The target is phosphoglycolate phosphatase from Hyphomicrobiales.

Target sequence: MVRAYGRILRQLRSEPDFAERPFDGIATLLRDLNNAPPVTLGIATGHTSAAVIPALEALGWRQYFRTVQAADMAPSKPHPGMLLQALDATGARAEQAVFIGDTSFDMEMARAAKLEGIGVTWGYHSADRLFAAGAHRIARSVEELRSLLCVH

Starting minibinder sequence: SRERLRELFERLYDLAEELWRRPKGDDEEEVQSLTQELDSMYESGGDSPERVEAFIEELEAVARRMA

Here is the predicted structure of the unmutated complex.
Amino acid sequence: MVRAYGRILRQLRSEPDFAERPFDGIATLLRDLNNAPPVTLGIATGHTSAAVIPALEALGWRQYFRTVQAADMAPSKPHPGMLLQALDATGARAEQAVFIGDTSFDMEMARAAKLEGIGVTWGYHSADRLFAAGAHRIARSVEELRSLLCVH
Amino acid sequence: SRERLRELFERLYDLAEELWRRPKGDDEEEVQSLTQELDSMYESGGDSPERVEAFIEELEAVARRMA
């Protein structure tokens, strides 16, 4: 199973007034997913590999991700290229993978790659916009996302 | 403000989705570059409303050229 979370994490890290609790919730989720076989994690990001790899290393998160799909490696969202490359790199089948994102382009990318799209509402796009773009399910909190992913 | 950024990103994605849906022809690389820049700006998370507004103006200019 291939999943990607990169976009949401950068938004939370960049806000100067934001409490660390949402960041801690994502960090805990990533750790728990990494410890919950048979889950395989990946990232699809609009940043270049030169930007994202050092950031993951600084956070101590590089080892969580079997694949990192960056802007210099594939066509940008909503083109499905990043997700298709992630499936190839992991050997995963599309029907057993989910993509998690917070924009209409994330959901359109997942649809085009034939993955289930889970939209999260703590970005700037509404649940209605995410559903219209092809989200299969919506999580309104990190707790709800954990429940959808069956992580306890 | 966060609500102002939300409104601006909704407008920005409306424009980008319109450009993405058009037959691109010779403009395909430009549209791909703009969607990459959009994704990078959104993922940075600390951009000001002024930067988002300027990018909206850029996309509007591209849409007029492609019309």

All structures here are predictions, and each swap's effect on binding is computed from them rather than measured.

## Design 1: Y13→I

Y13, in the binder's first helix, packs against the target's T103, F105 and H125. With isoleucine there, the design ranks far lower and has no reliable predicted binding mode. A short, branched side chain probably cannot span the surface that the ring covers. The starting design remains the template for further swaps.

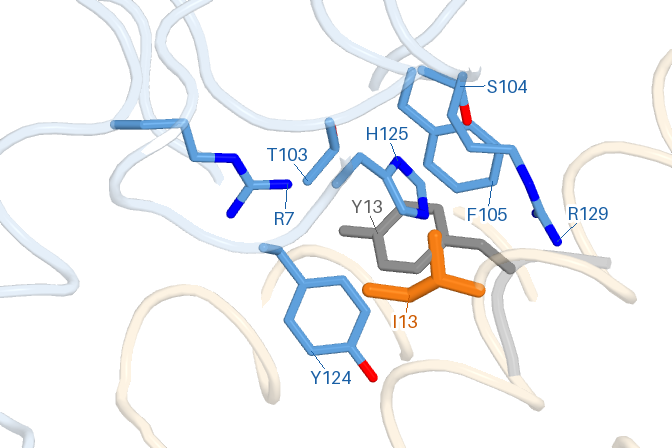
Y13→I near the target's T103, F105 and H125, with the old side chain gray, the new one orange and target residues blue. Here and below, any dashes link polar atoms that lie close in one sampled model; only those that persist from model to model count as bonds in the text.

## Design 2: D39→N, S40→M

In the second helix, D39 forms salt bridges with the target's R7 and K77 and a hydrogen bond to its G46 backbone, while S40 grazes target G46 and H47. This design ranks higher and becomes the template. N39 hydrogen-bonds to the target's S76 and K77 backbone, and M40 stays peripheral. A neutral amide may suit this spot, though either swap could account for the gain.

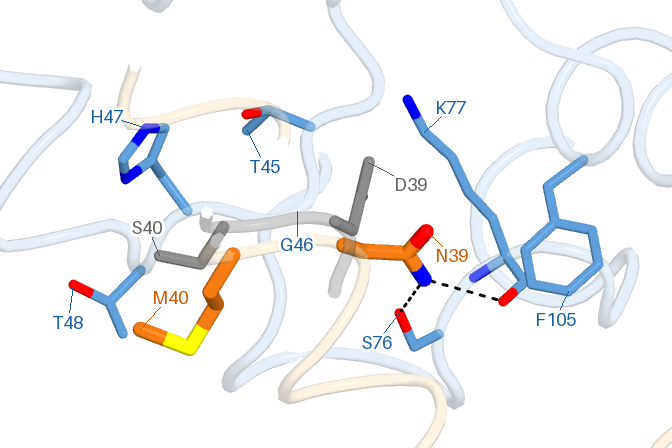
D39→N and S40→M beside the target's G46, H47, S76 and K77.

## Design 3: R6→E, N39→L, E43→H

The binder's R6 lies against target Y124 and bonds to its backbone, and N39 bonds to target S76 and K77. E43, in the second helix, pairs with the target's K77 and hydrogen-bonds along its T45–H47 stretch. The result ranks far worse, and its placement is uncertain. Reversing a charge, removing an amide and replacing an acid could each disrupt these polar contacts.

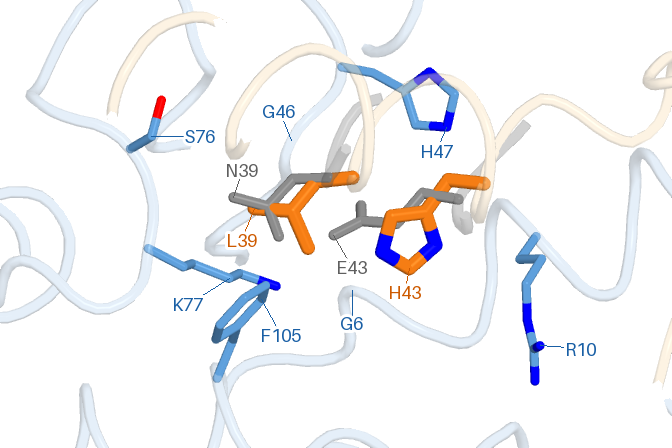
E43→H and N39→L with the target's G46, H47, S76 and K77.

## Design 4: W20→M, L38→S, E43→H

W20, in the first helix, rests on the target's P78 and H79. L38 only brushes target F105, while E43 holds its salt bridge to target K77. The design ranks much lower, again without a dependable binding mode. E43→H, shared with design 3, is a suspect, but the other swaps also remove hydrophobic bulk.

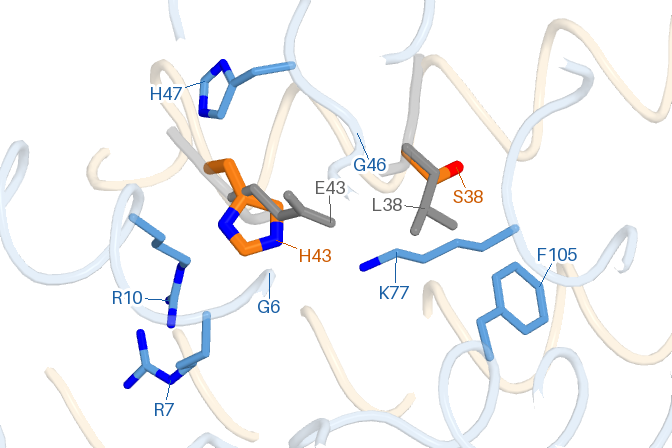
E43→H and L38→S, overlaid on the template's pose, near target H47, K77 and F105.

## Design 5: L5→M

L5 packs against the target's Y124 from the first helix. Methionine ranks better, and this design takes over as the template. M5 touches the same tyrosine, while the binder's R2 gains hydrogen bonds to the target's W122 and G123 backbone and L38 settles on target F105. The flexible side chain may let the helix seat more comfortably.

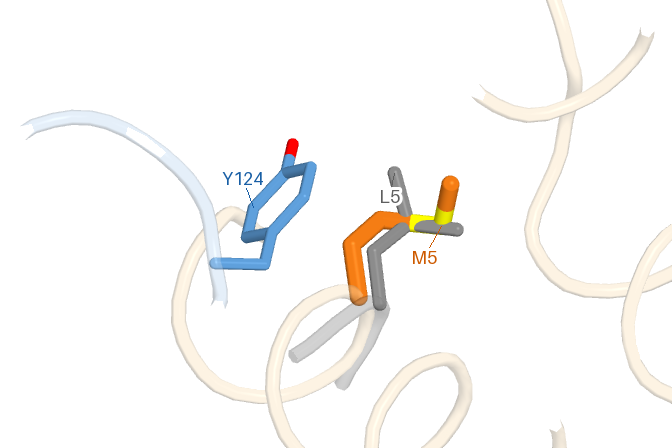
L5→M against the target's Y124.

## Design 6: R2→W, A16→L

Along with its backbone bonds to target W122 and G123, R2 packs on target Y124. A16, further along the first helix, touches target F105. Together the swaps rank far lower. W2 packs on G123 and Y124 without the hydrogen bonds, L16 still meets F105, and the binder's W20 and L38 lose their packing. Either lost bonding or crowding at position 16 could be responsible.

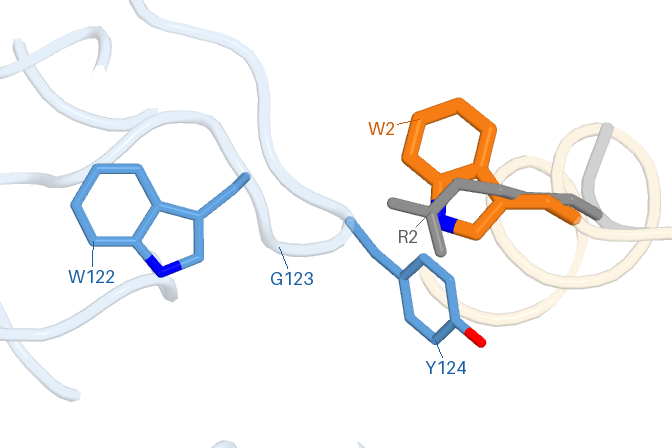
R2→W beside the target's W122, G123 and Y124.

## Design 7: R2→K, R21→D, Y42→F

R2 bonds to the target backbone, and R21 barely reaches target E108. Y42, in the second helix, packs among the target's R7, R10, D102, T103 and Y124, hydrogen-bonding to D102 and the Y124 backbone. This combination ranks far worse, with no trustworthy placement. Phenylalanine lacks the hydroxyl for those bonds, though lysine's more limited bonding or an acid near E108 may also matter.

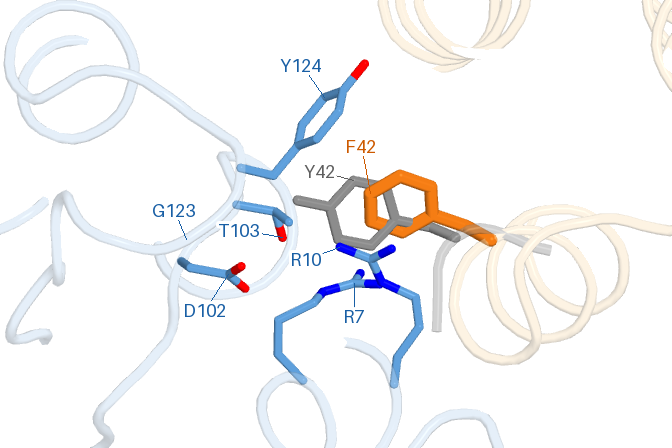
Y42→F among the target's R7, R10, D102, T103 and Y124.

## Design 8: W20→L, Y42→E, E43→Q

The binder's W20 covers target P78 and H79, Y42 bonds to target D102, and E43 forms salt bridges with target R7 and K77. The design ranks far below the template and cannot be placed with confidence. Plausibly, E42 is repelled by D102, Q43 cannot replace the charge pairing, and L20 covers less surface.

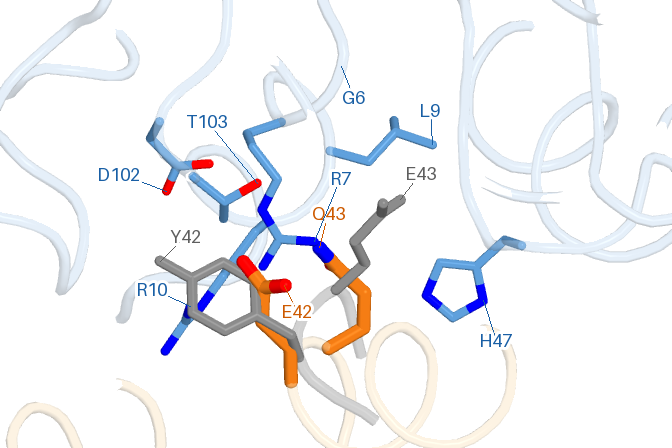
E43→Q and Y42→E, superimposed on the template's pose, near target R7, R10, H47 and D102.

## Design 9: R21→Q, M40→R, Y42→H

R21 and M40 sit at the fringe, near target E108 and G46–T48 respectively, whereas Y42 is closely packed beside target D102. The ranking is much worse. Q21 makes no lasting contact and R40 remains marginal. H42 keeps the D102 hydrogen bond but loses target R7 and the Y124 backbone bond, suggesting that a smaller ring fills the site incompletely.

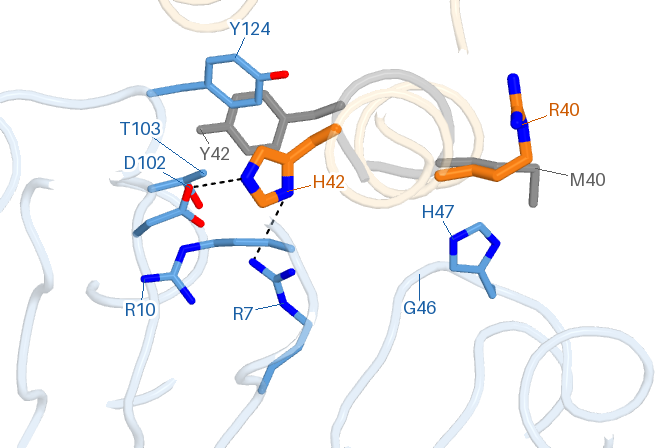
Y42→H and M40→R with the target's R7, H47, D102 and Y124.

## Design 10: W20→Y, Y42→K, S44→G

W20 lies on target P78 and H79, Y42 spans target R7 to Y124, and the S44 backbone bonds to target R13 and H47. This design ranks lower. Y20 keeps only P78, G44 loses the backbone bonds, and the binder's R2 and M5 slip off Y124. K42 forms a salt bridge with D102, which may partly offset the missing ring.

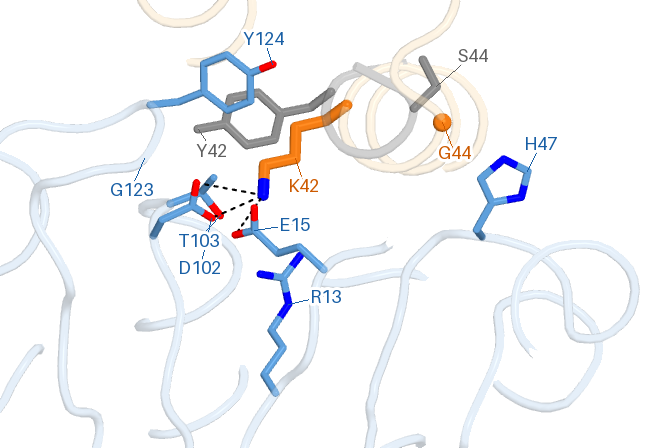
Y42→K and S44→G near the target's R13, H47, D102 and Y124.

## Design 11: Q36→F, E43→I

In the second helix, Q36 packs on the target's A71 and S76, and E43 engages its R7, K77 and T45–H47. The pair ranks far lower, leaving the binding mode unresolved. Isoleucine offers these polar groups neither charge nor side-chain hydrogen bonds, and phenylalanine may add a fitting problem of its own.

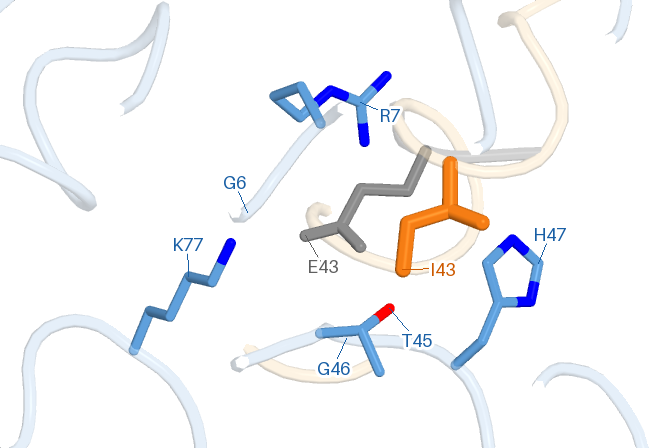
E43→I, laid onto the template's pose, amid target R7, T45, G46, H47 and K77.

## Design 12: T35→L, N39→Q, S44→G

T35, in the second helix, touches target F105. N39 bonds to target S76 and K77, and S44 to target R13 and H47. With these swaps the design ranks far worse. L35 still meets F105, but Q39 merely packs on target G46 and K77, and both G44 and R2 lose hydrogen bonds. The longer amide may be out of register, and glycine may loosen the helix.

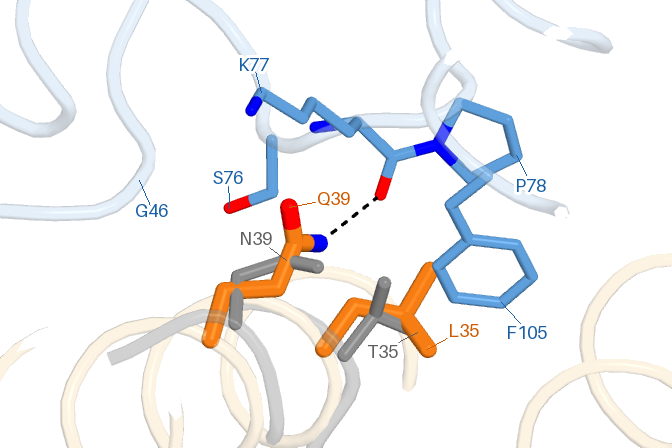
N39→Q and T35→L beside the target's G46, S76, K77 and F105.

## Design 13: F9→W

F9, in the first helix, packs against the target's Y124. Tryptophan ranks about level with the template, so it is not adopted. W9 keeps that packing, while the binder's R2 and Y42 lose bonds to the target backbone. The larger ring seems to be tolerated without a net benefit.

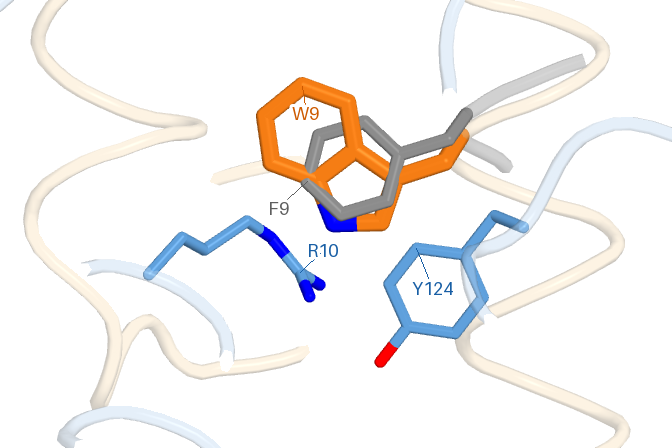
F9→W near the target's R10 and Y124.

## Design 14: R2→Y, R21→Y, E43→R

R2 bonds to target W122 and G123, R21 skims target E108, and E43 pairs with target R7 and K77. The design ranks much lower and has no credible binding mode. R43 would bring a positive charge to an already positive site, a likely problem, though the tyrosines may contribute.

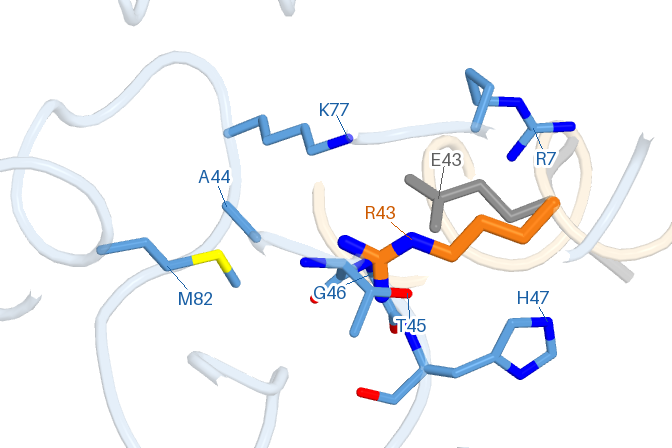
E43→R, overlaid on the template's pose, near target R7, T45, H47 and K77.

## Design 15: D14→W

From the first helix, D14 forms a salt bridge with the target's R129. This swap alone ranks far worse. W14 packs against R129, and the binder's R2 and Q36 each lose some contact. A ring against the arginine appears to be a poor substitute for an opposite charge.

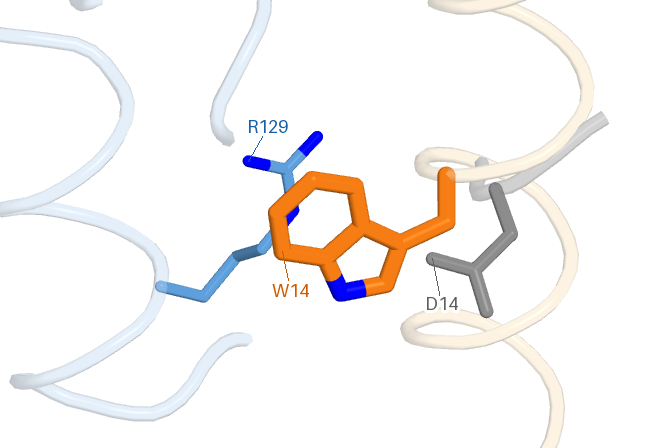
D14→W beside the target's R129.

## Design 16: E17→L, W20→Y, D47→A

E17, in the first helix, packs on target F105, hydrogen-bonds to S104 and pairs with R129. W20 rests on target P78 and H79, and the binder's loop residue D47 has no stable contact. The design ranks higher and is the new template.

L17 packs on target F105 and E108, Y20 keeps P78, and A47 stays clear. The binder's E10 gains contacts with target S126 and R129. Leucine may suit F105 while removing an acid near E108, but no design tests it alone.

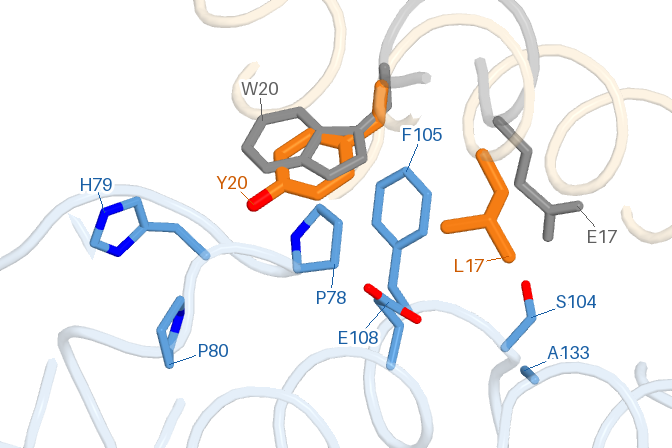
E17→L and W20→Y with the target's P78, H79, F105 and E108.

## Design 17: D14→L

In this template, D14 both packs against the target's R129 and pairs with its charge. Leucine ranks lower and is set aside. L14 hardly reaches R129, and the binder's E10 loses its own salt bridge to that arginine. As with tryptophan, the likely cost is the missing negative charge.

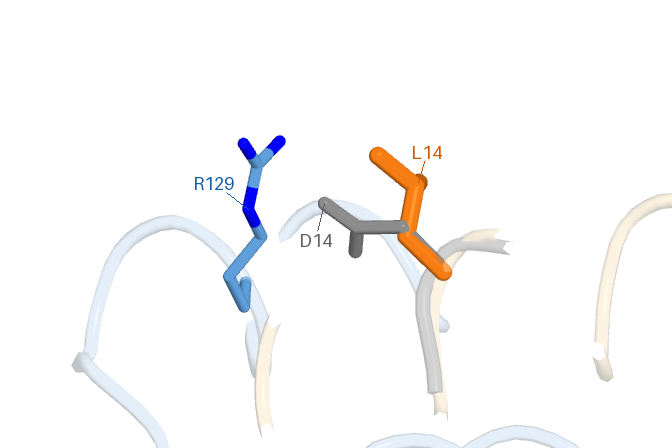
D14→L next to the target's R129.

## Design 18: F9→W, P23→A, T35→A

F9 packs on target Y124 and T35 on target P78 and F105, while the binder's loop residue P23 makes no consistent contact. This design ranks better, and its swaps are kept. W9 stays on Y124, A23 remains away from the target, and A35 only grazes it. The binder's R6 and Q32 gain bonds to the backbone of target H125 and S76, although N39 loses its S76 bond. Since F9→W was neutral on an earlier template, the alanines may matter, but the contacts do not settle why.

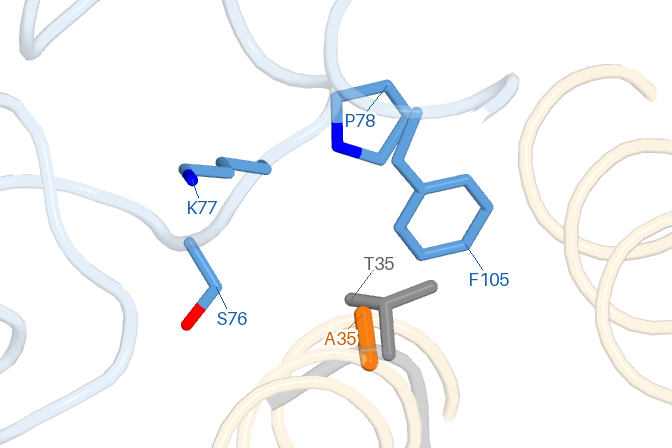
T35→A near the target's S76, K77, P78 and F105.

## What the target wants

Design 18 is the best overall, ranking far higher than the start with a confidently predicted interface. It carries L5→M, F9→W, E17→L, W20→Y, P23→A, T35→A, D39→N, S40→M and D47→A.

Final sequence: SRERMRELWERLYDLALELYRRAKGDDEEEVQSLAQELNMMYESGGASPERVEAFIEELEAVARRMA

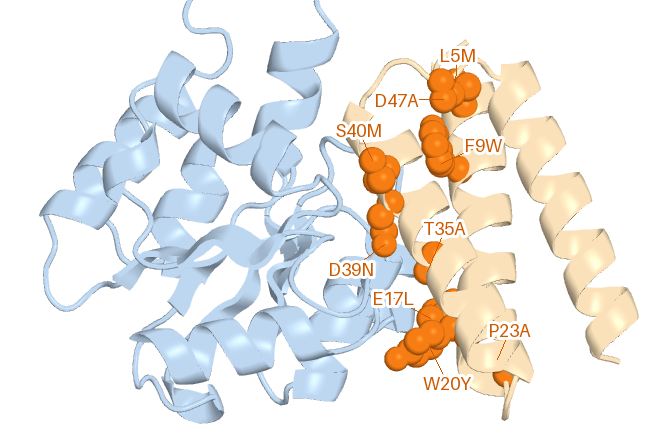
The final complex, with the target pale blue, the binder pale orange and side chains changed from the start as orange spheres.

The predictions favor packing around two target aromatics. Y124 takes methionine at binder position 5 and a large ring at 9, with R2 and R6 bonding to the nearby backbone. F105 is covered by the binder's Y13, A16, L17 and L38, while an aromatic at 20 rests on target P78 and H79.

The favored polar contacts are an acid at binder position 14, joined by E10, for target R129; asparagine at 39 for the target's K77 backbone; tyrosine at 42 for target D102 and Y124; and glutamate at 43 for target R7, K77 and T45–H47.

The clearest things to avoid, on these predictions, are trading the ring at 13 for isoleucine and putting a hydrophobic residue at 14. Every design that replaces the binder's R2, Y42 or E43 also ranks lower, so these are best retained, although each was changed only alongside other swaps.